# Shaping a minibinder against ArsN2

Let's begin with a methionine. It sits on a helix of our target, the arsenic resistance N-acetyltransferase ArsN2 from Sporomusaceae, and offers a flexible, oily side chain for a partner to settle around. That partner is a 64-residue minibinder with three helices. Every structure and outcome here is a computer prediction; nothing has been measured.

Here is the target: MHPASPDDLSDIKSLLTGNGLPTDGIAEHLSNFLTADKNGVVGIIGLELSERDALLRSLAVSGDWRKRGLGSTLITQALEMARQMGAITAYLLTNTAEQFVTRWGFTPIDRNEIPANLLKNSALAASCPTSSTCMQKNL

And here is the starting binder: SERERRKQRVARLFLLVMMYINGPGDDKTAEVYNAAAEALDKADDETLRTLERIFREIYDLLSQ

Co-folded model of the target and the binder:
Amino acid sequence: MHPASPDDLSDIKSLLTGNGLPTDGIAEHLSNFLTADKNGVVGIIGLELSERDALLRSLAVSGDWRKRGLGSTLITQALEMARQMGAITAYLLTNTAEQFVTRWGFTPIDRNEIPANLLKNSALAASCPTSSTCMQKNL
Amino acid sequence: SERERRKQRVARLFLLVMMYINGPGDDKTAEVYNAAAEALDKADDETLRTLERIFREIYDLLSQ
């Protein structure tokens, strides 16, 4: 797993589109994403920090790699990175992974409980669907 | 900016390397990461490009 680079952009867009996720603004914020590679990009997660708060978003795994623990690996590594970077609270936006992420202690919250700085300081937050479920975990 | 994006990639690559070496939950990892991130603010673009290449290669080797 490593930070996304411009060379990964086409694969990243294909993976997100295949998972019904938005791709707007991805090119400008590639450094916020971590990718898992096998034969091309097979998994991705976004991680953004503002002060002591982390936002995890755009979790997606290729259909061929689902149910092999790759999603668990992506979340586990992103949470550990967030802790090491000084975060004490993690937030997550998801349409499809709500039940999956409860295993890491995420619980539903209202969107207005997400720190405004975390949403305002990223163009990625502007592309996030308003229909996404918002989740929180203490780190 | 391209410089800020590269700094972020370099800092995250370094963190991934240190997490791999030290294991999860090691308090020394955060301390070293903060020092490295501060030092990267002072690095020129050539140094950042070099560090990005080196840390990526190290991480790829470690995570085989």

Our methionine is the target's Met81, which shares its helix with Glu80, Gln84 and Met85. The site also takes in Ser31 and Asn32 on another helix, the strand residues Leu34 and Leu47, and an N-terminal loop carrying Met1, His2 and Pro3.

The binder's first helix lies across this surface. The following loop and second helix meet the region around the target's Gln84, while the third helix reaches the target's N-terminus. Each trial modifies the running best and is compared with it.

## 1. Arg12 to Phe, Met18 to Asn, Asn34 to Arg

With these three substitutions in place, the binder is predicted to fall far short of the running best, so we keep the starting design.

Binder Arg12, on the first helix, hydrogen-bonds to the backbone of the target's Ser31, Asn32 and Leu47 and rests against Met81. Phenylalanine cannot make those bonds. The binder's Met18 and Asn34 have no steady target contacts, though replacing them could affect its fold. The variant has no reliable placement, and we cannot single out a cause.

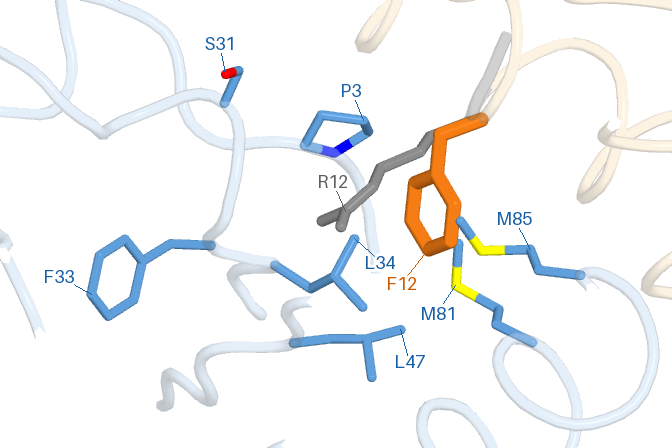
Arg12 to Phe, overlaid on the earlier pose near target Leu34, Leu47 and Met81, with the old side chain gray, the new one orange and target residues blue. Each close-up shows one of several predicted models, with close polar atoms joined by dashes; the text follows the consensus of the predictions, so the two can differ.

## 2. Gln8 to Thr

We check Gln8 to Thr in silico, and it looks like a wash.

Glutamine, on the first helix, hydrogen-bonds to the target's Asn32 and the backbone of Ser31. The shorter threonine gives up those bonds but still leans on Ser31. Perhaps they add little because water can satisfy the same groups. We stay with glutamine.

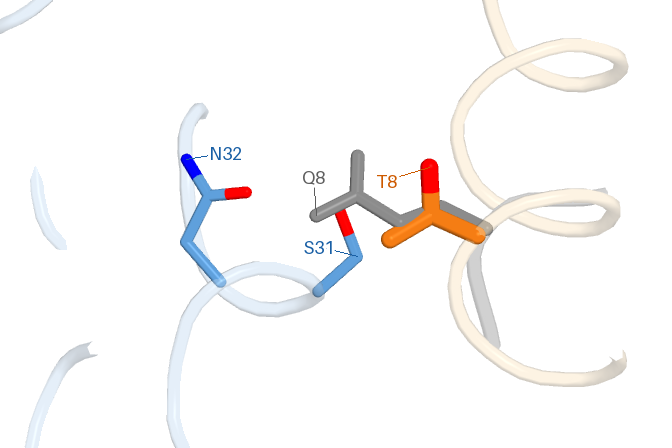
Gln8 to Thr beside target Ser31 and Asn32.

## 3. Thr29 to Ala

Our calculations indicate that Thr29 to Ala strongly disfavors complex formation, and we leave it behind.

Threonine, on the binder's second helix, packs against the target's Gln84. With alanine, no dependable pose emerges. Losing the hydroxyl and methyl groups may weaken that packing or unsettle the nearby binder loop, although the contact alone hardly explains so large an effect.

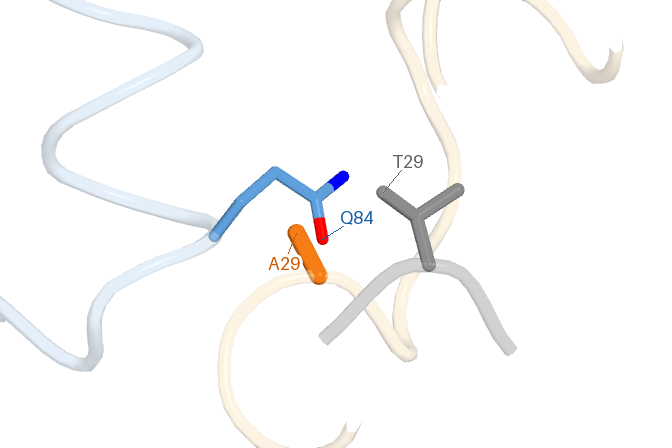
Thr29 to Ala, superimposed on the earlier pose beside target Gln84.

## 4. Arg9 to Lys

Let's talk about Arg9 to Lys. It leaves predicted binding about where it was.

Arginine reaches from the first helix to the target's Pro3 and Ser31. Lysine keeps only the Pro3 contact, and binder Gln8 also stops packing on Ser31. A long, positively charged side chain of either kind seems adequate here. Arginine stays.

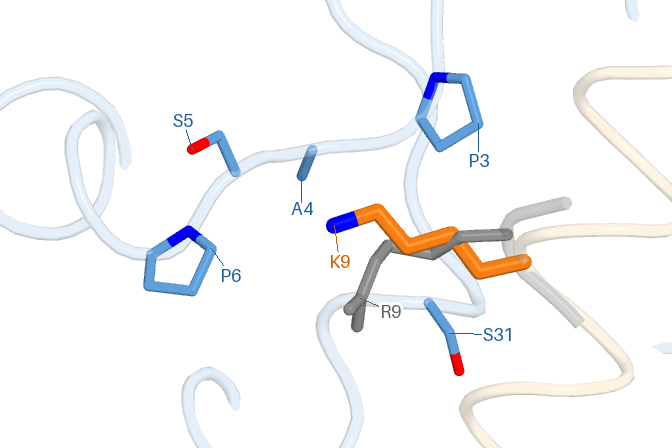
Arg9 to Lys near target Pro3 and Ser31.

## 5. Arg9 to Trp, Met19 to Arg, Tyr59 to Leu

With this trio in place, the modelled binder badly underperforms the running best, and we keep none of it.

Binder Arg9 trades a flexible chain for a rigid ring beside the target's Pro3 and Ser31. Binder Met19, which lies against the target's Glu80 and Met81, becomes charged. Binder Tyr59, on the third helix, loses the hydroxyl available for its hydrogen bond to the backbone of target Met1. Any of these could matter, and without a trustworthy pose we cannot separate them.

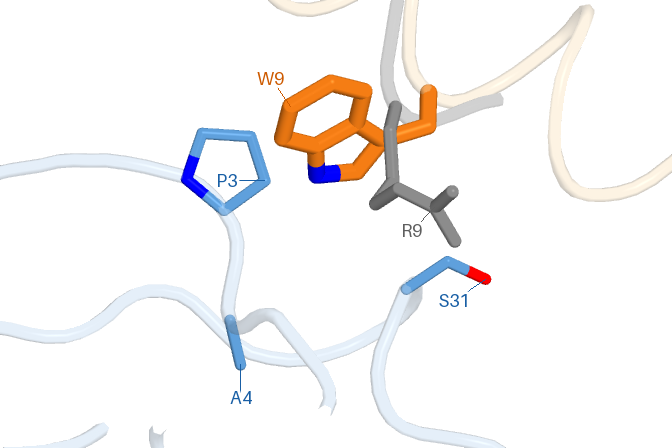
Arg9 to Trp, laid onto the earlier pose near target Pro3, Ala4 and Ser31.

## 6. Arg5 to Gly

Checked in silico, Arg5 to Gly looks like an upgrade, and it becomes the running best.

Arginine, near the start of the first helix, packs against the target's Ser31, which glycine only grazes. The contacts don't explain the gain. One possibility is that holding a long, charged side chain at this edge costs more than it returns.

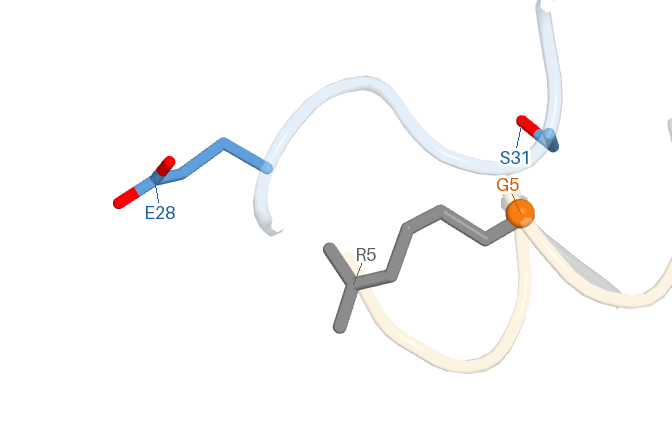
Arg5 to Gly near target Glu28 and Ser31.

## 7. Leu15 to Val, Thr29 to Ala, Asp60 to Ser

The calculations say this combination weighs heavily against complex formation, so the running best stands.

Binder Leu15, on the first helix, touches the target's Met81, Gln84 and Met85, while binder Asp60, on the third, has no steady partner. The variant finds no convincing pose. Thr29 to Ala did the same by itself and may be sufficient here, so we learn little about its companions.

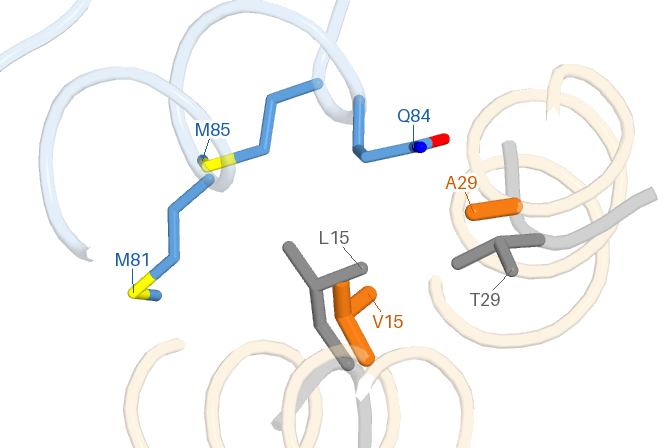
Leu15 to Val and Thr29 to Ala, overlaid on the earlier pose by target Met81, Gln84 and Met85.

## 8. Arg12 to Phe, Arg56 to Trp, Ser63 to Arg

Now consider these three substitutions. Together they help predicted binding, and all go forward.

Binder Phe12 gives up arginine's backbone hydrogen bonds and nestles among the target's Asn32, Leu34, Leu47, Met81 and Met85. That is a largely hydrophobic patch, a natural setting for an aromatic ring. On the third helix, Trp56 replaces arginine's hydrogen bond and packing at target His2 with packing on both His2 and Pro3. Binder Arg63 merely brushes the target's Met1 and His2, where serine had no steady contact.

Elsewhere, binder Pro24 meets target Glu80 and binder Tyr59 meets target His2, while binder Gln8 loses its hydrogen bonds. The credit belongs to the group. Still, Phe12 also appeared in trial 1, so a poor combination need not condemn each member.

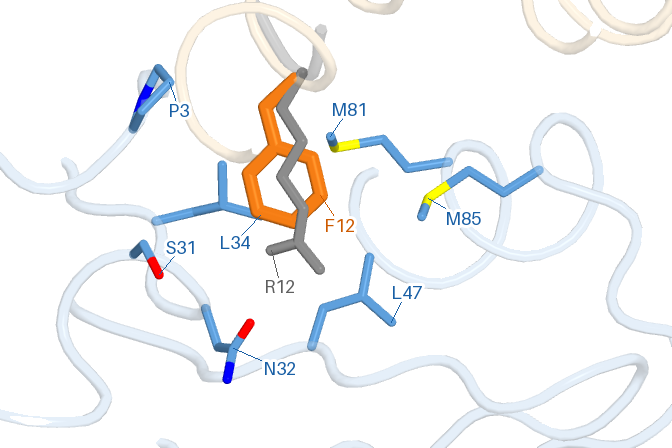
Arg12 to Phe among target Asn32, Leu34, Leu47, Met81 and Met85.

## 9. Gln8 to Thr, Asp26 to Asn, Ala36 to Met

With these substitutions in place, the binder is expected to outbind the running best, and it takes over.

The contacts offer no explanation. Binder Thr8 rests on target Ser31, as glutamine did. In the loop, Asn26 keeps aspartate's backbone hydrogen bond to target Gln84. On the second helix, Met36 has no steady target contact, just like alanine. Removing a negative charge or changing the binder's internal packing might help, but neither is tested alone.

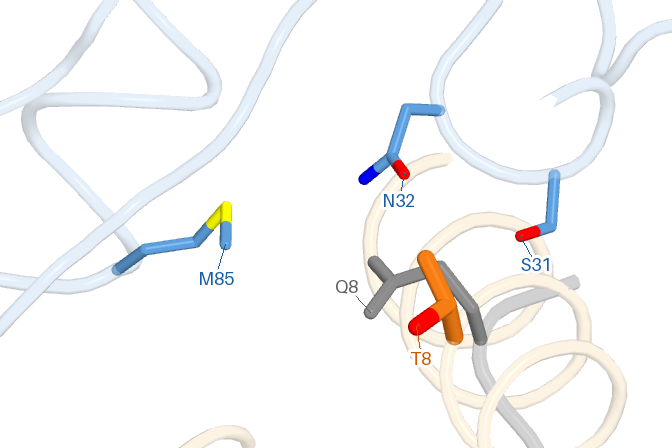
Gln8 to Thr near target Ser31 and Asn32.

## 10. Tyr33 to Trp

We run Tyr33 to Trp through the calculation, and it looks like a downgrade. Tyrosine stays.

Either ring packs from the second helix onto the target's Met85. With tryptophan, however, binder Phe12 loses Met85, and binder Leu15 and Ala30 stop packing on target Gln84. The larger ring probably props its neighbors away from the surface.

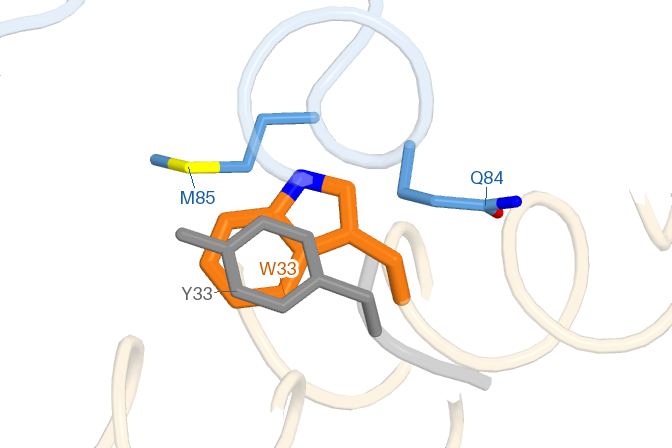
Tyr33 to Trp beside target Gln84 and Met85.

## 11. Gly5 to Phe, Leu16 to Lys, Pro24 to Asn

Our calculations indicate that this set greatly disfavors the complex, and we discard it.

Binder Gly5 and Pro24 only skim the target's Ser31 and Glu80, respectively. Binder Leu16, on the first helix, sits against the target's Met1 and Met81. Putting a charge between those methionines is a plausible problem, but no credible pose remains, and the new ring or altered loop could also contribute.

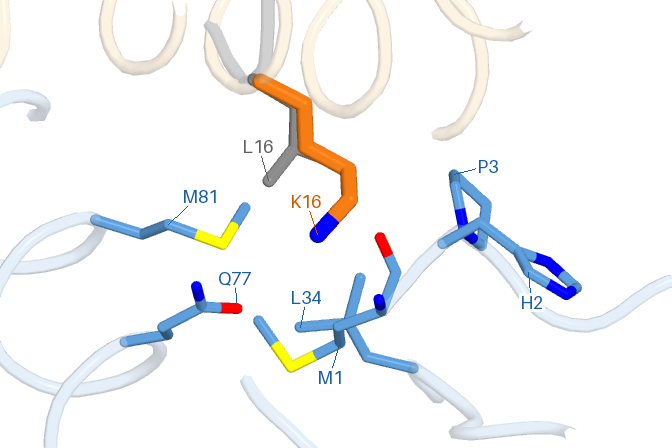
Leu16 to Lys, superimposed on the earlier pose near target Met1, Leu34 and Met81.

## 12. Trp56 to Arg

Let's talk about Trp56 to Arg. It hurts predicted binding severely, so we retain tryptophan.

The binder's ring packs on the target's His2 and Pro3. Arginine holds no steady contact, and the pose shifts. This reversal isolates one substitution from trial 8 and shows that the current design depends on it, probably because a broad, flat surface fits histidine and proline rings well.

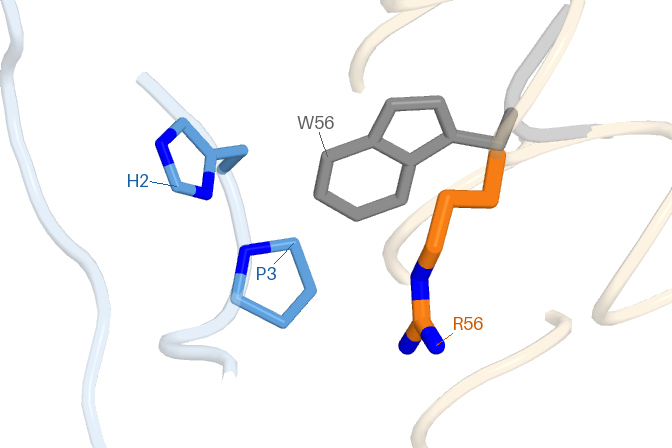
Trp56 to Arg beside target His2 and Pro3.

## 13. Arg9 to His, Leu16 to Ser, Ala30 to Thr

Carrying these three, the binder is predicted to trail the running best by a wide margin, and we move on without them.

Binder His9 leaves target Ser31 to pack on Pro3 and hydrogen-bond to the backbone of Ala4. Binder Ser16 swaps packing on the target's Met1 and Met81 for a hydrogen bond to the Met1 backbone. On the second helix, Thr30 keeps alanine's backbone bond to target Gln84 and replaces its packing there with another hydrogen bond.

Binder Arg63 also gains a salt bridge to target Asp37, and target Pro3 exchanges binder Trp56 for Phe12. The added polar contacts apparently cannot repay the lost packing. As in trial 11, a polar residue at position 16 is a suspect, though never tested alone.

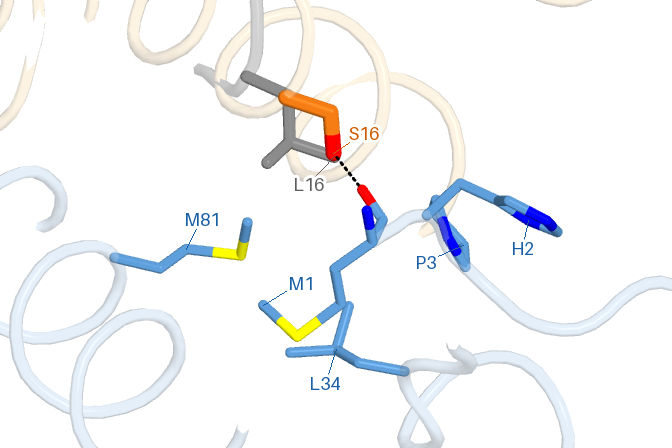
Leu16 to Ser near target Met1, Leu34 and Met81.

## 14. Gly25 to Asn

In silico, Gly25 to Asn comes out about even, and we keep glycine.

Both residues hydrogen-bond to the target's Glu80 through the backbone of the binder's loop. Asparagine tolerates many of the turn shapes glycine adopts, which may be why the bond survives.

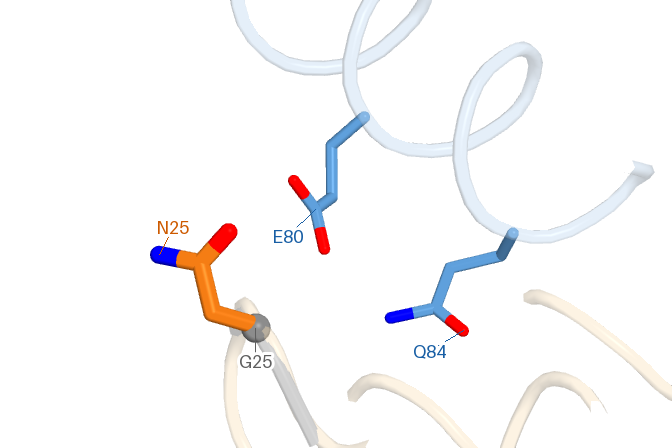
Gly25 to Asn near target Glu80 and Gln84.

## 15. Leu15 to Val

Our calculations indicate that Leu15 to Val favors complex formation, giving us a new running best.

Valine keeps leucine's contacts with the target's Met81 and Met85 but releases Gln84, which binder Met19 now touches. In the binder's loop, Asn26 gains a backbone hydrogen bond to target Arg83, and Asp27 forms a salt bridge with it. The shorter side chain may let this region settle closer. Trial 7 gave no sign of that benefit, plausibly because Thr29 to Ala masked it.

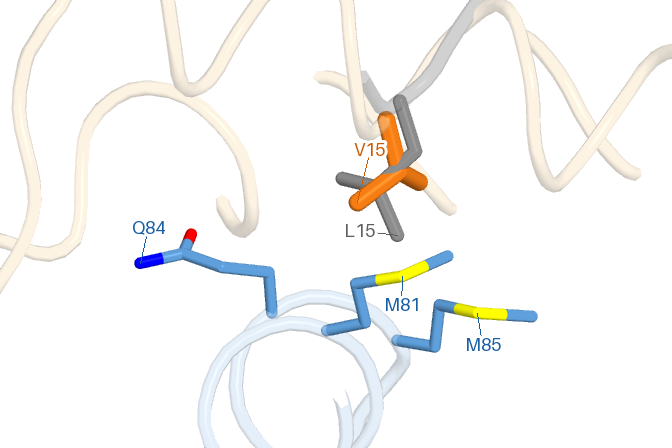
Leu15 to Val beside target Met81, Gln84 and Met85.

## 16. Thr29 to Ala, Ala30 to Pro, Thr47 to Glu

Let's turn to this combination. It weakens predicted binding, and we do not adopt it.

Binder Ala29 still packs on target Gln84, so alanine here can support a pose. Binder Pro30 touches target Gly86 but loses alanine's packing and backbone bond with Gln84, which fits proline's lack of a backbone NH. Binder position 47, on the third helix, has no steady contact before or after.

Binder Asn26 loses its bonds to the target's Arg83 and Gln84, while binder Met19 moves from Gln84 to Gln77. Binder Gly23 gains a backbone bond to Gln84, apparently too little to compensate. We cannot divide the blame.

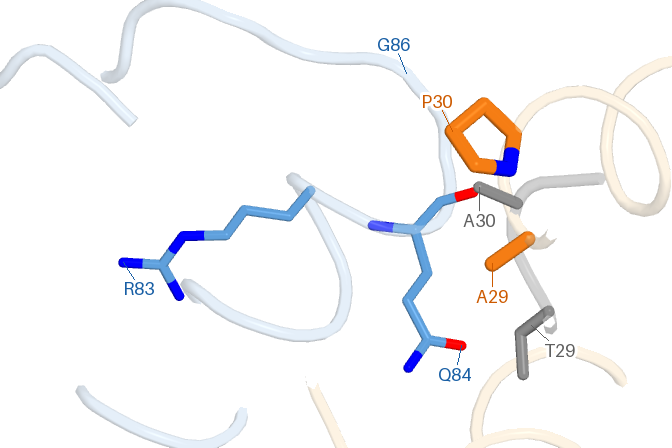
Ala30 to Pro and Thr29 to Ala near target Arg83, Gln84 and Gly86.

## What this target wants

The best design overall comes from trial 15. It is predicted to bind far better than the start, with a confidently modelled interface.

Here is its sequence: SEREGRKTRVAFLFVLVMMYINGPGNDKTAEVYNAMAEALDKADDETLRTLERIFWEIYDLLRQ

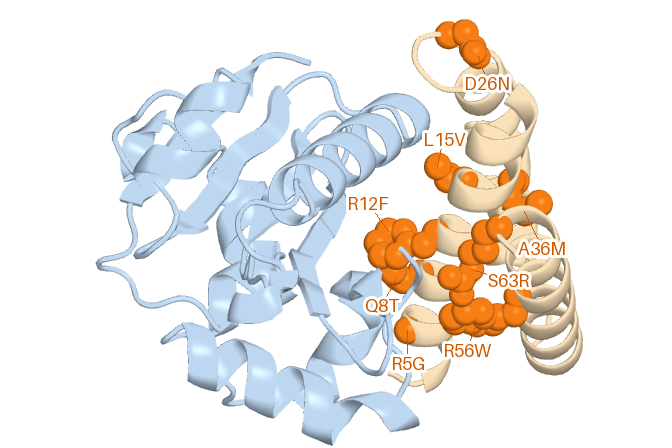
The whole final complex, with the target pale blue, the binder pale orange and side chains that differ from the start as orange spheres.

The predictions favor a fitted hydrophobic center around the target's Met81 and Met85: binder Phe12 reaching toward target Leu34 and Leu47, a compact Val15, and Leu16, Met19 and Tyr33 alongside. At the target's N-terminal loop, they favor aromatic rings, with binder Trp56 on His2 and Pro3 and binder Tyr59 on Met1 and His2. Of these, Val15, Tyr33 and Trp56 have support from single substitutions.

Around the target's Arg83 and Gln84, the favored arrangement uses backbone hydrogen bonds from binder Asn26 and Ala30, packing from Thr29 and a salt bridge from Asp27. The edge near target Ser31 seems less demanding, accepting glutamine or threonine at binder position 8 and arginine or lysine at 9, and preferring glycine to arginine at 5.

The predictions argue against alanine at binder position 29, tryptophan at 33 and a return to arginine at 56. More tentatively, since they appear only in combinations, avoid polar side chains at 16 and proline at 30.